Reading a nanobody's interface with acylphosphatase-2

The nanobody in this tutorial covers two helices of acylphosphatase-2 and the loop that follows the second, a surface where charged side chains surround a hydrophobic patch. All structures and changes in binding are computed, and none has been checked by experiment.

Target sequence: MANLAKATGKLKSVDYEVFGRVQGVCFRMYTEDEARKLGVVGWVKNTRQGTVTGQVQGPEDKVNSMKAWLSRVGSPSSRIDRIDFNDEKEITKLQYNGFSTRY

Starting nanobody: QVQLAESGGGLVQAGGSLRLSCAASGRISKFYGMGWFRQAPGKERDFVAGIMVVTGRTYYADSVKGRFTITRDNYKNTLYLQMDSLKPEDTAVYYCKGIGTDSPTNRLREVWGQGTLVTVSS

Modelled complex:
């Protein structure tokens, strides 16, 4: 096995909750699209409290990129007031096969 | 201390152009995303444009699409905003934002610049 396959770094998992005018169809669609293009796995969903929540897993650099995107560097169509990241941890294997919208 | 420093603002006539720069200095070891925001008097700070460092993908507010271009110099850690076909509505203080790893703590941090004023006269 080539050493390059082992150079992906550690896998991370993070939960997130996004506050603001964020429950539009566009935000979840953009989130799902960005996650797939970055190659991270997990899910996104609307809550009945009016927030958007989910989980992102993948190589640390890609998870950090997704966190940056969620923090309004790349999400132009919603008004994000605040984002919380919780339960950020190292994992040994991915727990999802892709990135999906949950309902 | 991490600092972002904007420059290039000023007074310009409608239809004109400006190029804003944002130089990063300090303890951010790696940026994952950078962007421009603007705030007109009495209004909230609005997203203008963003760039994702890893993918190079760019994003624009509808109000500036086709007129503004965000770019980043990979070697100098400098973010640019080329603003063409300026309108009086573009008058605002423009802020640079970055999200990256804080070297001492190894945590992601959101950092903002101090802003640069752009005034577009008719």
């Amino acid at each position: 096995m080539a050493n390059l396959a082992k150079a992906t770094g550690k896998l991370k998992s993070v939960d997130y909750e996004v506050f603001g005018r964020v429950q539009g169809v566009c935000f979840r669609m953009y989130t799902e699209d960005e996650a797939r293009k970055l190659g991270v796995v997990g899910w996104v969903k609307n809550t009945r409290q009016g927030t958007v929540t989910g989980q992102v897993q993948g190589p640390e650099d890609k998870v950090n990129s997704m966190k940056a995107w969620l923090s309004r560097v790349g999400s132009p169509s919603s008004r994000i007031d605040r984002i919380d990241f919780n339960d950020e941890k190292e994992i040994t294997k991915l727990q999802y096969n892709g990135f999906s919208t949950r309902y | 201390q991490v600092q972002l420093a904007e420059s290039g603002g000023g007074l310009v006539q409608a239809g004109g152009s400006l190029r804003l720069s944002c130089a990063a200095s300090g303890r951010i070891s790696k940026f994952y995303g950078m962007g421009w925001f603007r705030q007109a008097p009495g209004k909230e700070r609005d997203f203008v444009a963003g760039i994702m460092v890893v993918t190079g993908r760019t994003y624009y507010a509808d109000s500036v699409k086709g007129r503004f271009t965000i770019t980043r110099d990979n070697y100098k850690n400098t973010l640019y905003l080329q603003m063409d076909s300026l309108k009086p509505e573009d008058t605002a203080v423009y802020y640079c934002k970055g999200i990256g790893t804080d070297s001492p703590t190894n945590r992601l941090r959101e950092v903002w610049g101090q802003g640069t004023l752009v005034t577009v006269s008719s």

Numbering runs sequentially along each chain and follows no antibody scheme. At the start, the binder's CDR2 reaches target Glu34 and Lys37 on the first helix. All three CDRs meet the second helix, between target Asp61 and Val73, helped by the framework. Each round alters the running best and is judged against it.

Q: Give me a call on binder Leu108 to Ser, in CDR3: keep, cut, or indifferent?

A: Cut; predicted binding worsens. Leucine lies against target Asn64 and Lys67, whereas serine hydrogen-bonds to Lys67 and Glu88. CDR1 also loses its hold on target Asp61. The new polar bonds apparently do not repay the lost contacts.

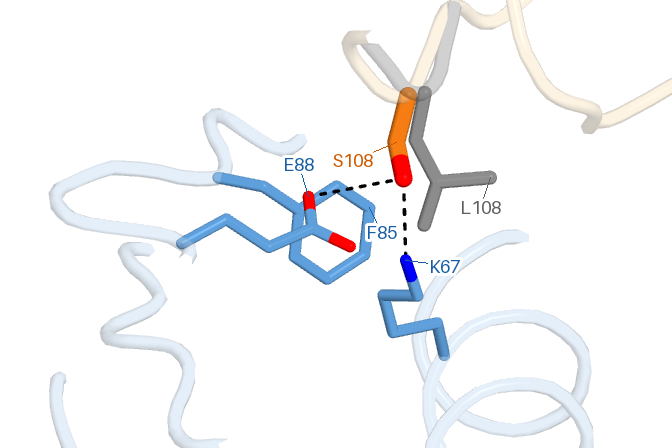
Leu108 to Ser near target Lys67, Phe85 and Glu88, with the old side chain gray, the new one orange and target residues blue. Here and below, any dashes link polar atoms that lie close in one sampled model; only those that persist from model to model count as bonds in the text.

Q: Give a verdict on binder Gly33 to Met in CDR1 with Ile99 to Val in CDR3: tighter, looser, or the same?

A: Much looser, by prediction. Gly33 only grazes target Ala68 and Val73, while Ile99 rests on Ala68, Ser71 and Val73. The variant cannot be placed reliably on the target. Shortening Ile99 may weaken hydrophobic contact, but this round cannot separate the two replacements.

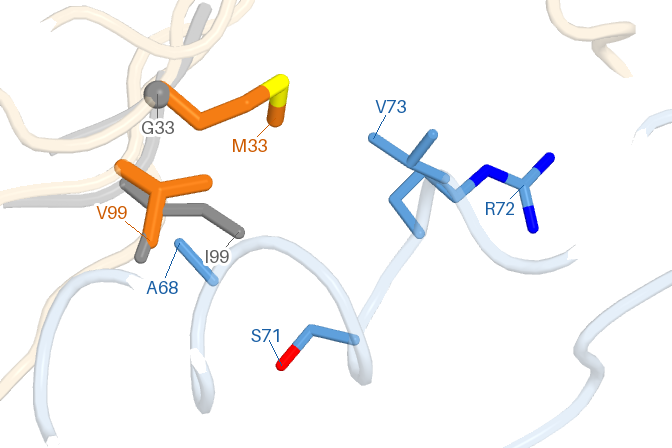
Gly33 to Met and Ile99 to Val, with target Ala68, Ser71, Arg72 and Val73.

Q: Is binder Tyr32 to Ser in CDR1, with Gly50 to Gln in CDR2, a gain-of-affinity change?

A: No, it sharply reduces predicted affinity, leaving no dependable binding position. Tyr32 hydrogen-bonds to target Asp61 and Asn64 and lies against them and Ser65, a span serine is too short to cover. Gly50 sits just off target Val73, where glutamine may not fit. Either could be responsible.

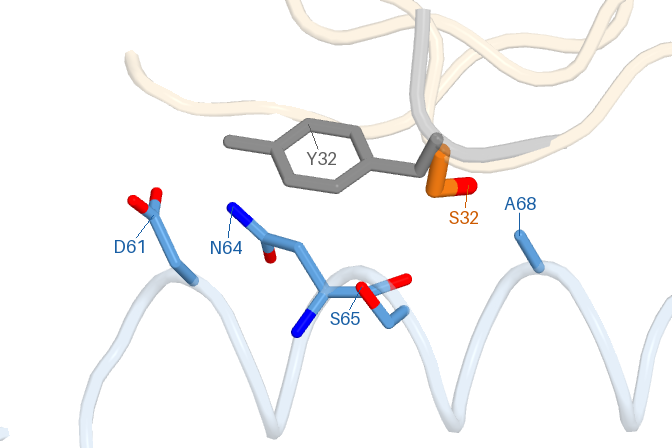
Tyr32 to Ser, overlaid on the earlier complex beside target Asp61, Asn64, Ser65 and Ala68.

Q: Sorry to bother you, but are binder Val54 to Leu and Arg57 to Ser, both in CDR2, favourable together?

A: Yes, they are predicted to be favourable, and both enter the running best. Valine only skims target Ser65, while the longer leucine reaches Leu38, Asp61 and Ser65. Arginine forms salt bridges with target Asp33 and Glu34 but brings its positive charge close to Lys37. Serine hydrogen-bonds to Glu34 and Lys37, and binder Met52 and Thr55 now engage Glu34 too. Fuller packing and less repulsion may both contribute.

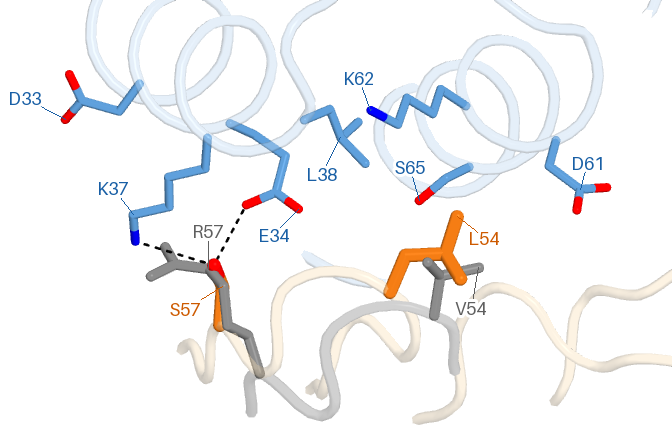
Val54 to Leu and Arg57 to Ser, with target Asp33, Glu34, Lys37, Leu38, Asp61 and Ser65.

Q: What is your call on binder Tyr59 to Thr, in CDR2: keep, cut, or indifferent?

A: Cut; predicted binding worsens greatly. Tyrosine contacts target Tyr30, Trp69, Gly74 and Pro76 and hydrogen-bonds to Glu34. With threonine, no credible complex emerges. It retains a hydroxyl but lacks the ring and the reach, which probably matter here.

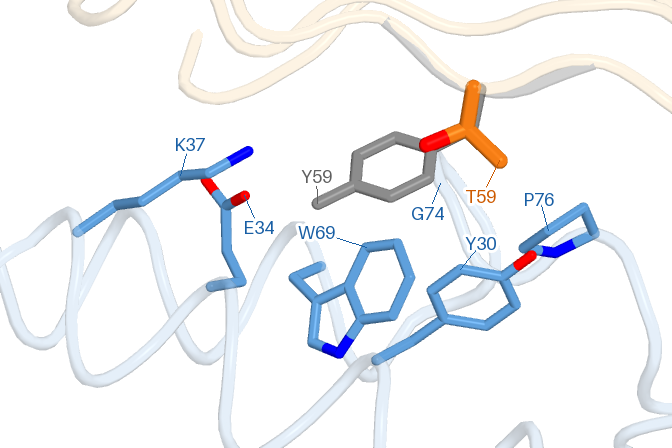
Tyr59 to Thr, overlaid on the earlier complex near target Tyr30, Glu34, Trp69 and Pro76.

Q: Your verdict on binder Tyr32 to Gly: tighter, looser, or the same?

A: Far looser in the model, with no trustworthy placement. Glycine has no side chain to take over the tyrosine's contacts with target Asp61, Asn64 and Ser65, and it may make CDR1 floppier. This time the loss traces to position 32 alone.

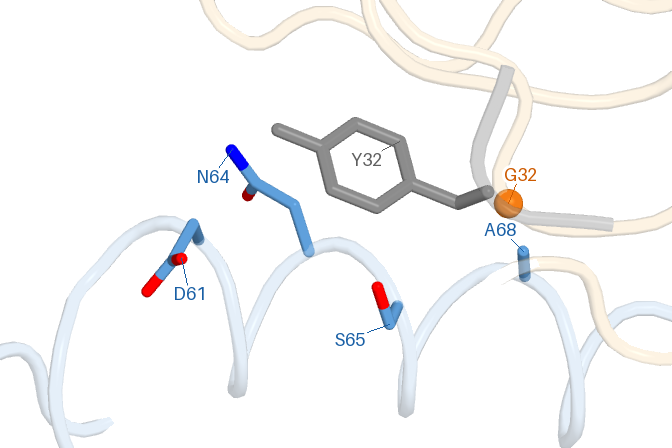
Tyr32 to Gly, with target Asp61, Asn64, Ser65 and Ala68.

Q: Does binder Ser57 to Asp, with Asn106 to Phe in CDR3, gain affinity?

A: No, computed affinity falls steeply, and how the variant would sit is unclear. Aspartate puts a negative charge where serine bonds to target Glu34 and Lys37, so Glu34 might repel it. Phenylalanine adds a bulky ring where asparagine just brushes the acidic target Glu60. Neither replacement can be singled out.

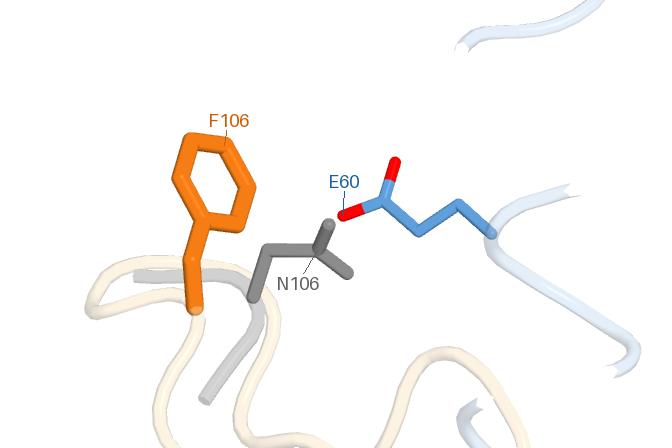
Asn106 to Phe, overlaid on the earlier complex beside target Glu60.

Q: Could you say whether binder Leu54 to Ile is favourable?

A: It is predicted to be about neutral, so leucine stays. Isoleucine keeps the contact with target Leu38 and gives up Asp61 and Ser65, suggesting that those two add little at this position.

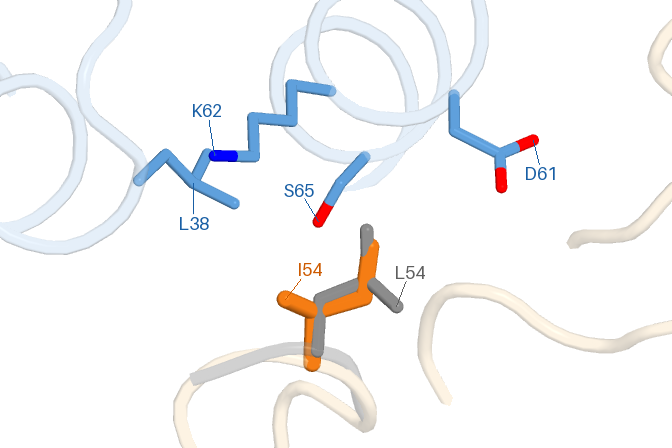
Leu54 to Ile, with target Leu38, Asp61, Lys62 and Ser65.

Q: Keep, cut, or indifferent on binder Thr55 to Arg, in CDR2?

A: Cut; modelled binding is much worse. Threonine hydrogen-bonds to target Glu34 and nestles against it, Lys37 and Leu38. Arginine makes a salt bridge with Glu34, but binder Met52 and Ser57 lose that residue, and Leu54 loses target Leu38. The long side chain seems to unsettle its neighbours.

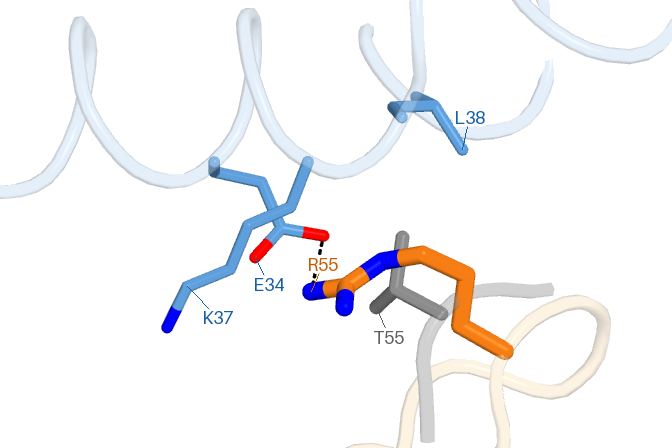
Thr55 to Arg, with target Glu34, Lys37 and Leu38.

Q: Give a verdict on binder Gly33 to Met by itself: tighter, looser, or the same?

A: Tighter, by prediction, and Met33 joins the running best. Methionine settles against target Val73, plausibly filling a hydrophobic gap that glycine leaves open. Binder Asp62 gains contacts with target Pro76 and Ser77, although the Tyr32 hydrogen bond to target Asp61 and the salt bridge from binder Glu44 to target Arg79 go. This points suspicion at Val99 in the earlier pairing, though CDR2 has changed since.

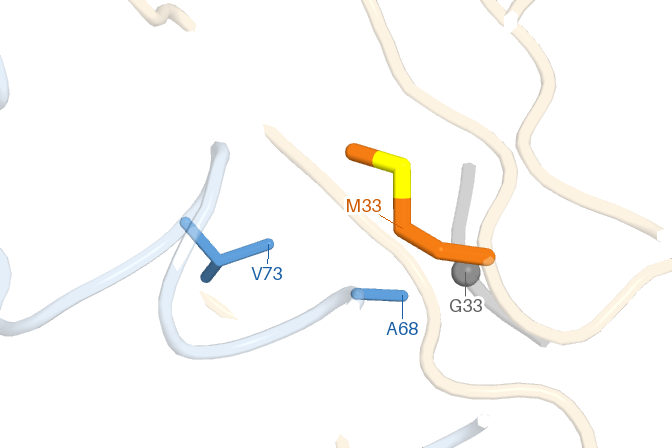
Gly33 to Met, with target Ala68 and Val73.

Q: Is binder Thr55 to Pro a gain-of-affinity replacement?

A: No, predicted affinity drops heavily. Proline loses the hydrogen bond to target Glu34 and hardly reaches Lys37 and Leu38. It has no hydroxyl and constrains the backbone, so, like arginine, it may disturb the local fit of CDR2.

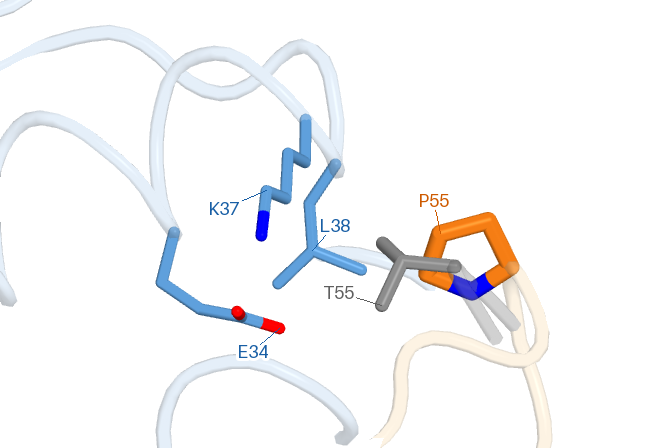
Thr55 to Pro, with target Glu34, Lys37 and Leu38.

Q: May I ask whether binder Ser57 to Ile is favourable?

A: No, it is computed to be strongly unfavourable. Isoleucine leans on target Lys37 but cannot make serine's hydrogen bonds to Glu34 and Lys37. A branched hydrocarbon seems a poor match for this charged spot.

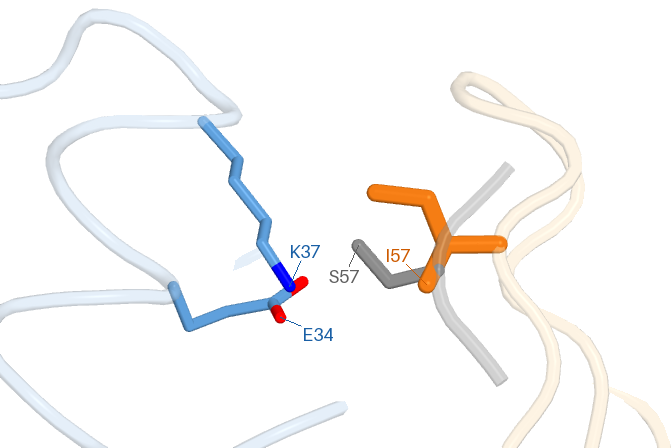
Ser57 to Ile, with target Glu34 and Lys37.

Q: Give me a call on binder Ser57 to Thr: keep, cut, or indifferent?

A: Cut; predicted binding again worsens greatly. Despite its hydroxyl, threonine makes only glancing contact with target Glu34 and Lys37, and binder Thr55 loses its bond to Glu34. Threonine and isoleucine both branch next to the backbone, so shape may matter as much as polarity.

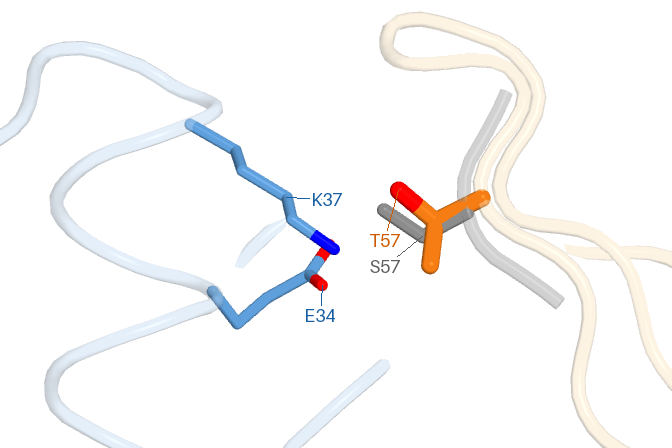
Ser57 to Thr, with target Glu34 and Lys37.

Q: Tighter, looser, or the same for binder Ile99 to Ala?

A: Much looser, as modelled. Isoleucine now lies against target Ala68 and Arg72, whereas alanine scarcely reaches Ala68. Binder Met33 and Glu110 pick up contact with Arg72, but this apparently cannot replace the missing hydrophobic bulk.

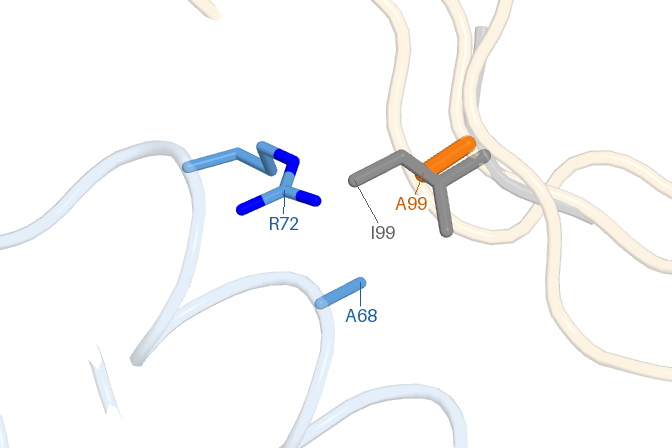
Ile99 to Ala, with target Ala68 and Arg72.

Q: Is binder Lys97 to Ile, in CDR3, a gain-of-affinity replacement?

A: Yes, predicted affinity improves, and Ile97 is carried forward. Lysine touches target Arg72, placing positive charge beside positive charge. Isoleucine keeps the contact without the repulsion, which likely explains the gain. Binder Met33 also extends to target Ala68 and Trp69, while Met52 and Leu54 shed some contacts.

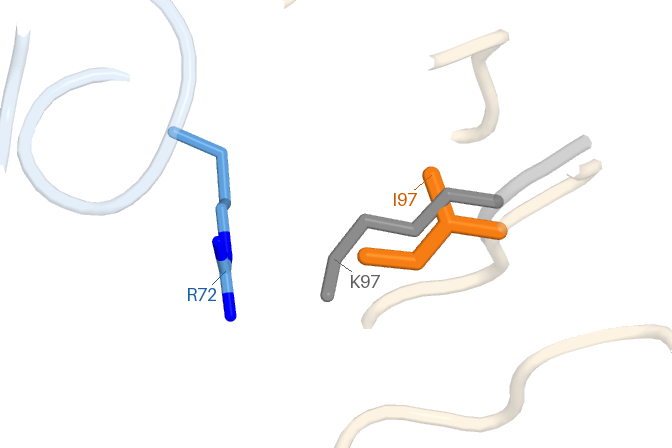
Lys97 to Ile, with target Arg72.

Q: Would you mind saying whether binder Lys30 to Ser, in CDR1, is favourable?

A: It is roughly neutral in the prediction, and lysine stays. The salt bridge to target Asp61 disappears, and serine finds no lasting partner. Salt bridges exposed to water often contribute little, which may be the case here.

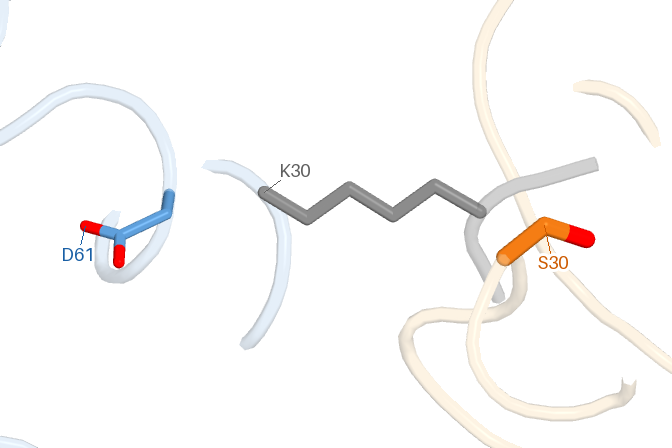
Lys30 to Ser, with target Asp61.

Q: And binder Lys30 to His: keep, cut, or indifferent?

A: Indifferent; predicted binding is about flat, so the running best stands. Histidine also gives up target Asp61 and makes no persistent contact, further evidence that this salt bridge is dispensable.

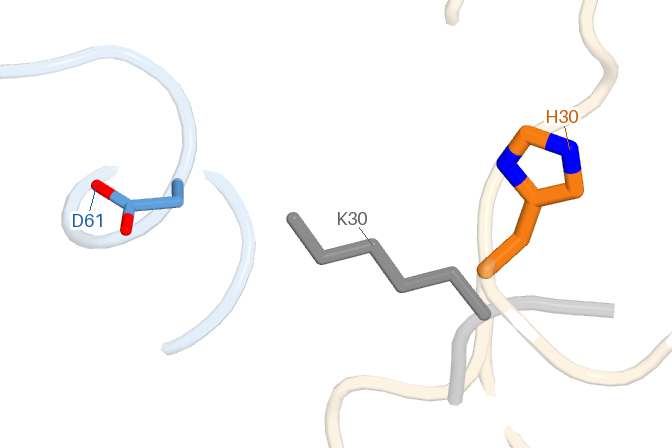
Lys30 to His, with target Asp61.

Q: Give a verdict on binder Tyr59 to His with Ile97 to Pro: tighter, looser, or the same?

A: Looser, by prediction. Histidine preserves the hydrogen bond to target Glu34 and the contacts with Trp69 and Val73, but lacks tyrosine's packing against Glu34. Proline loses isoleucine's hold on target Arg72, and CDR1 loses its bonds to target Asp61. The contacts cast more suspicion on proline, though neither replacement is tested alone.

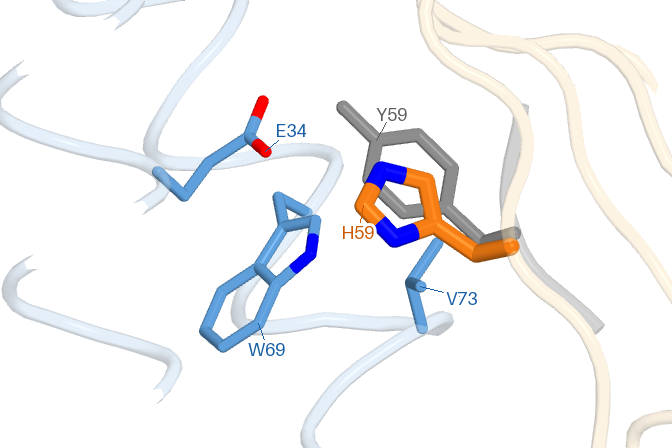
Tyr59 to His, with target Glu34, Trp69 and Val73.

The best design overall carries Gly33 to Met, Val54 to Leu, Arg57 to Ser and Lys97 to Ile. It is predicted to bind far better than the start, with a confidently modelled interface.

Final nanobody: QVQLAESGGGLVQAGGSLRLSCAASGRISKFYMMGWFRQAPGKERDFVAGIMVLTGSTYYADSVKGRFTITRDNYKNTLYLQMDSLKPEDTAVYYCIGIGTDSPTNRLREVWGQGTLVTVSS

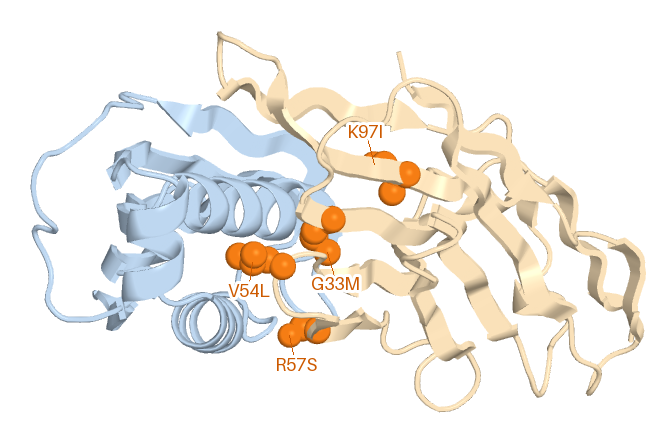
The final complex, with the target pale blue, the binder pale orange and the changed side chains as orange spheres.

For this target, the predictions favour hydrophobic coverage of the second helix. Binder Met33 covers target Ala68, Trp69 and Val73, while Ile97 and Ile99 meet Arg72, where an uncharged side chain at 97 and sufficient bulk at 99 fare best. Tyrosine is preferred at binder 32, across target Asp61, Asn64 and Ser65, and at 59, linking Glu34 with Trp69. Leucine does better than serine at 108, beside target Lys67.

Near target Glu34 and Lys37, the predictions favour small hydroxyl side chains, threonine at binder 55 and serine at 57. Neither keeps a steady target contact in the final model, so they may serve partly to shape CDR2. Position 54 accepts leucine or isoleucine, and position 30 is tolerant. The changes to avoid are shrinking either tyrosine or Ile99, placing arginine or proline at 55, branching the side chain at 57, and putting a positive charge at 97 against target Arg72.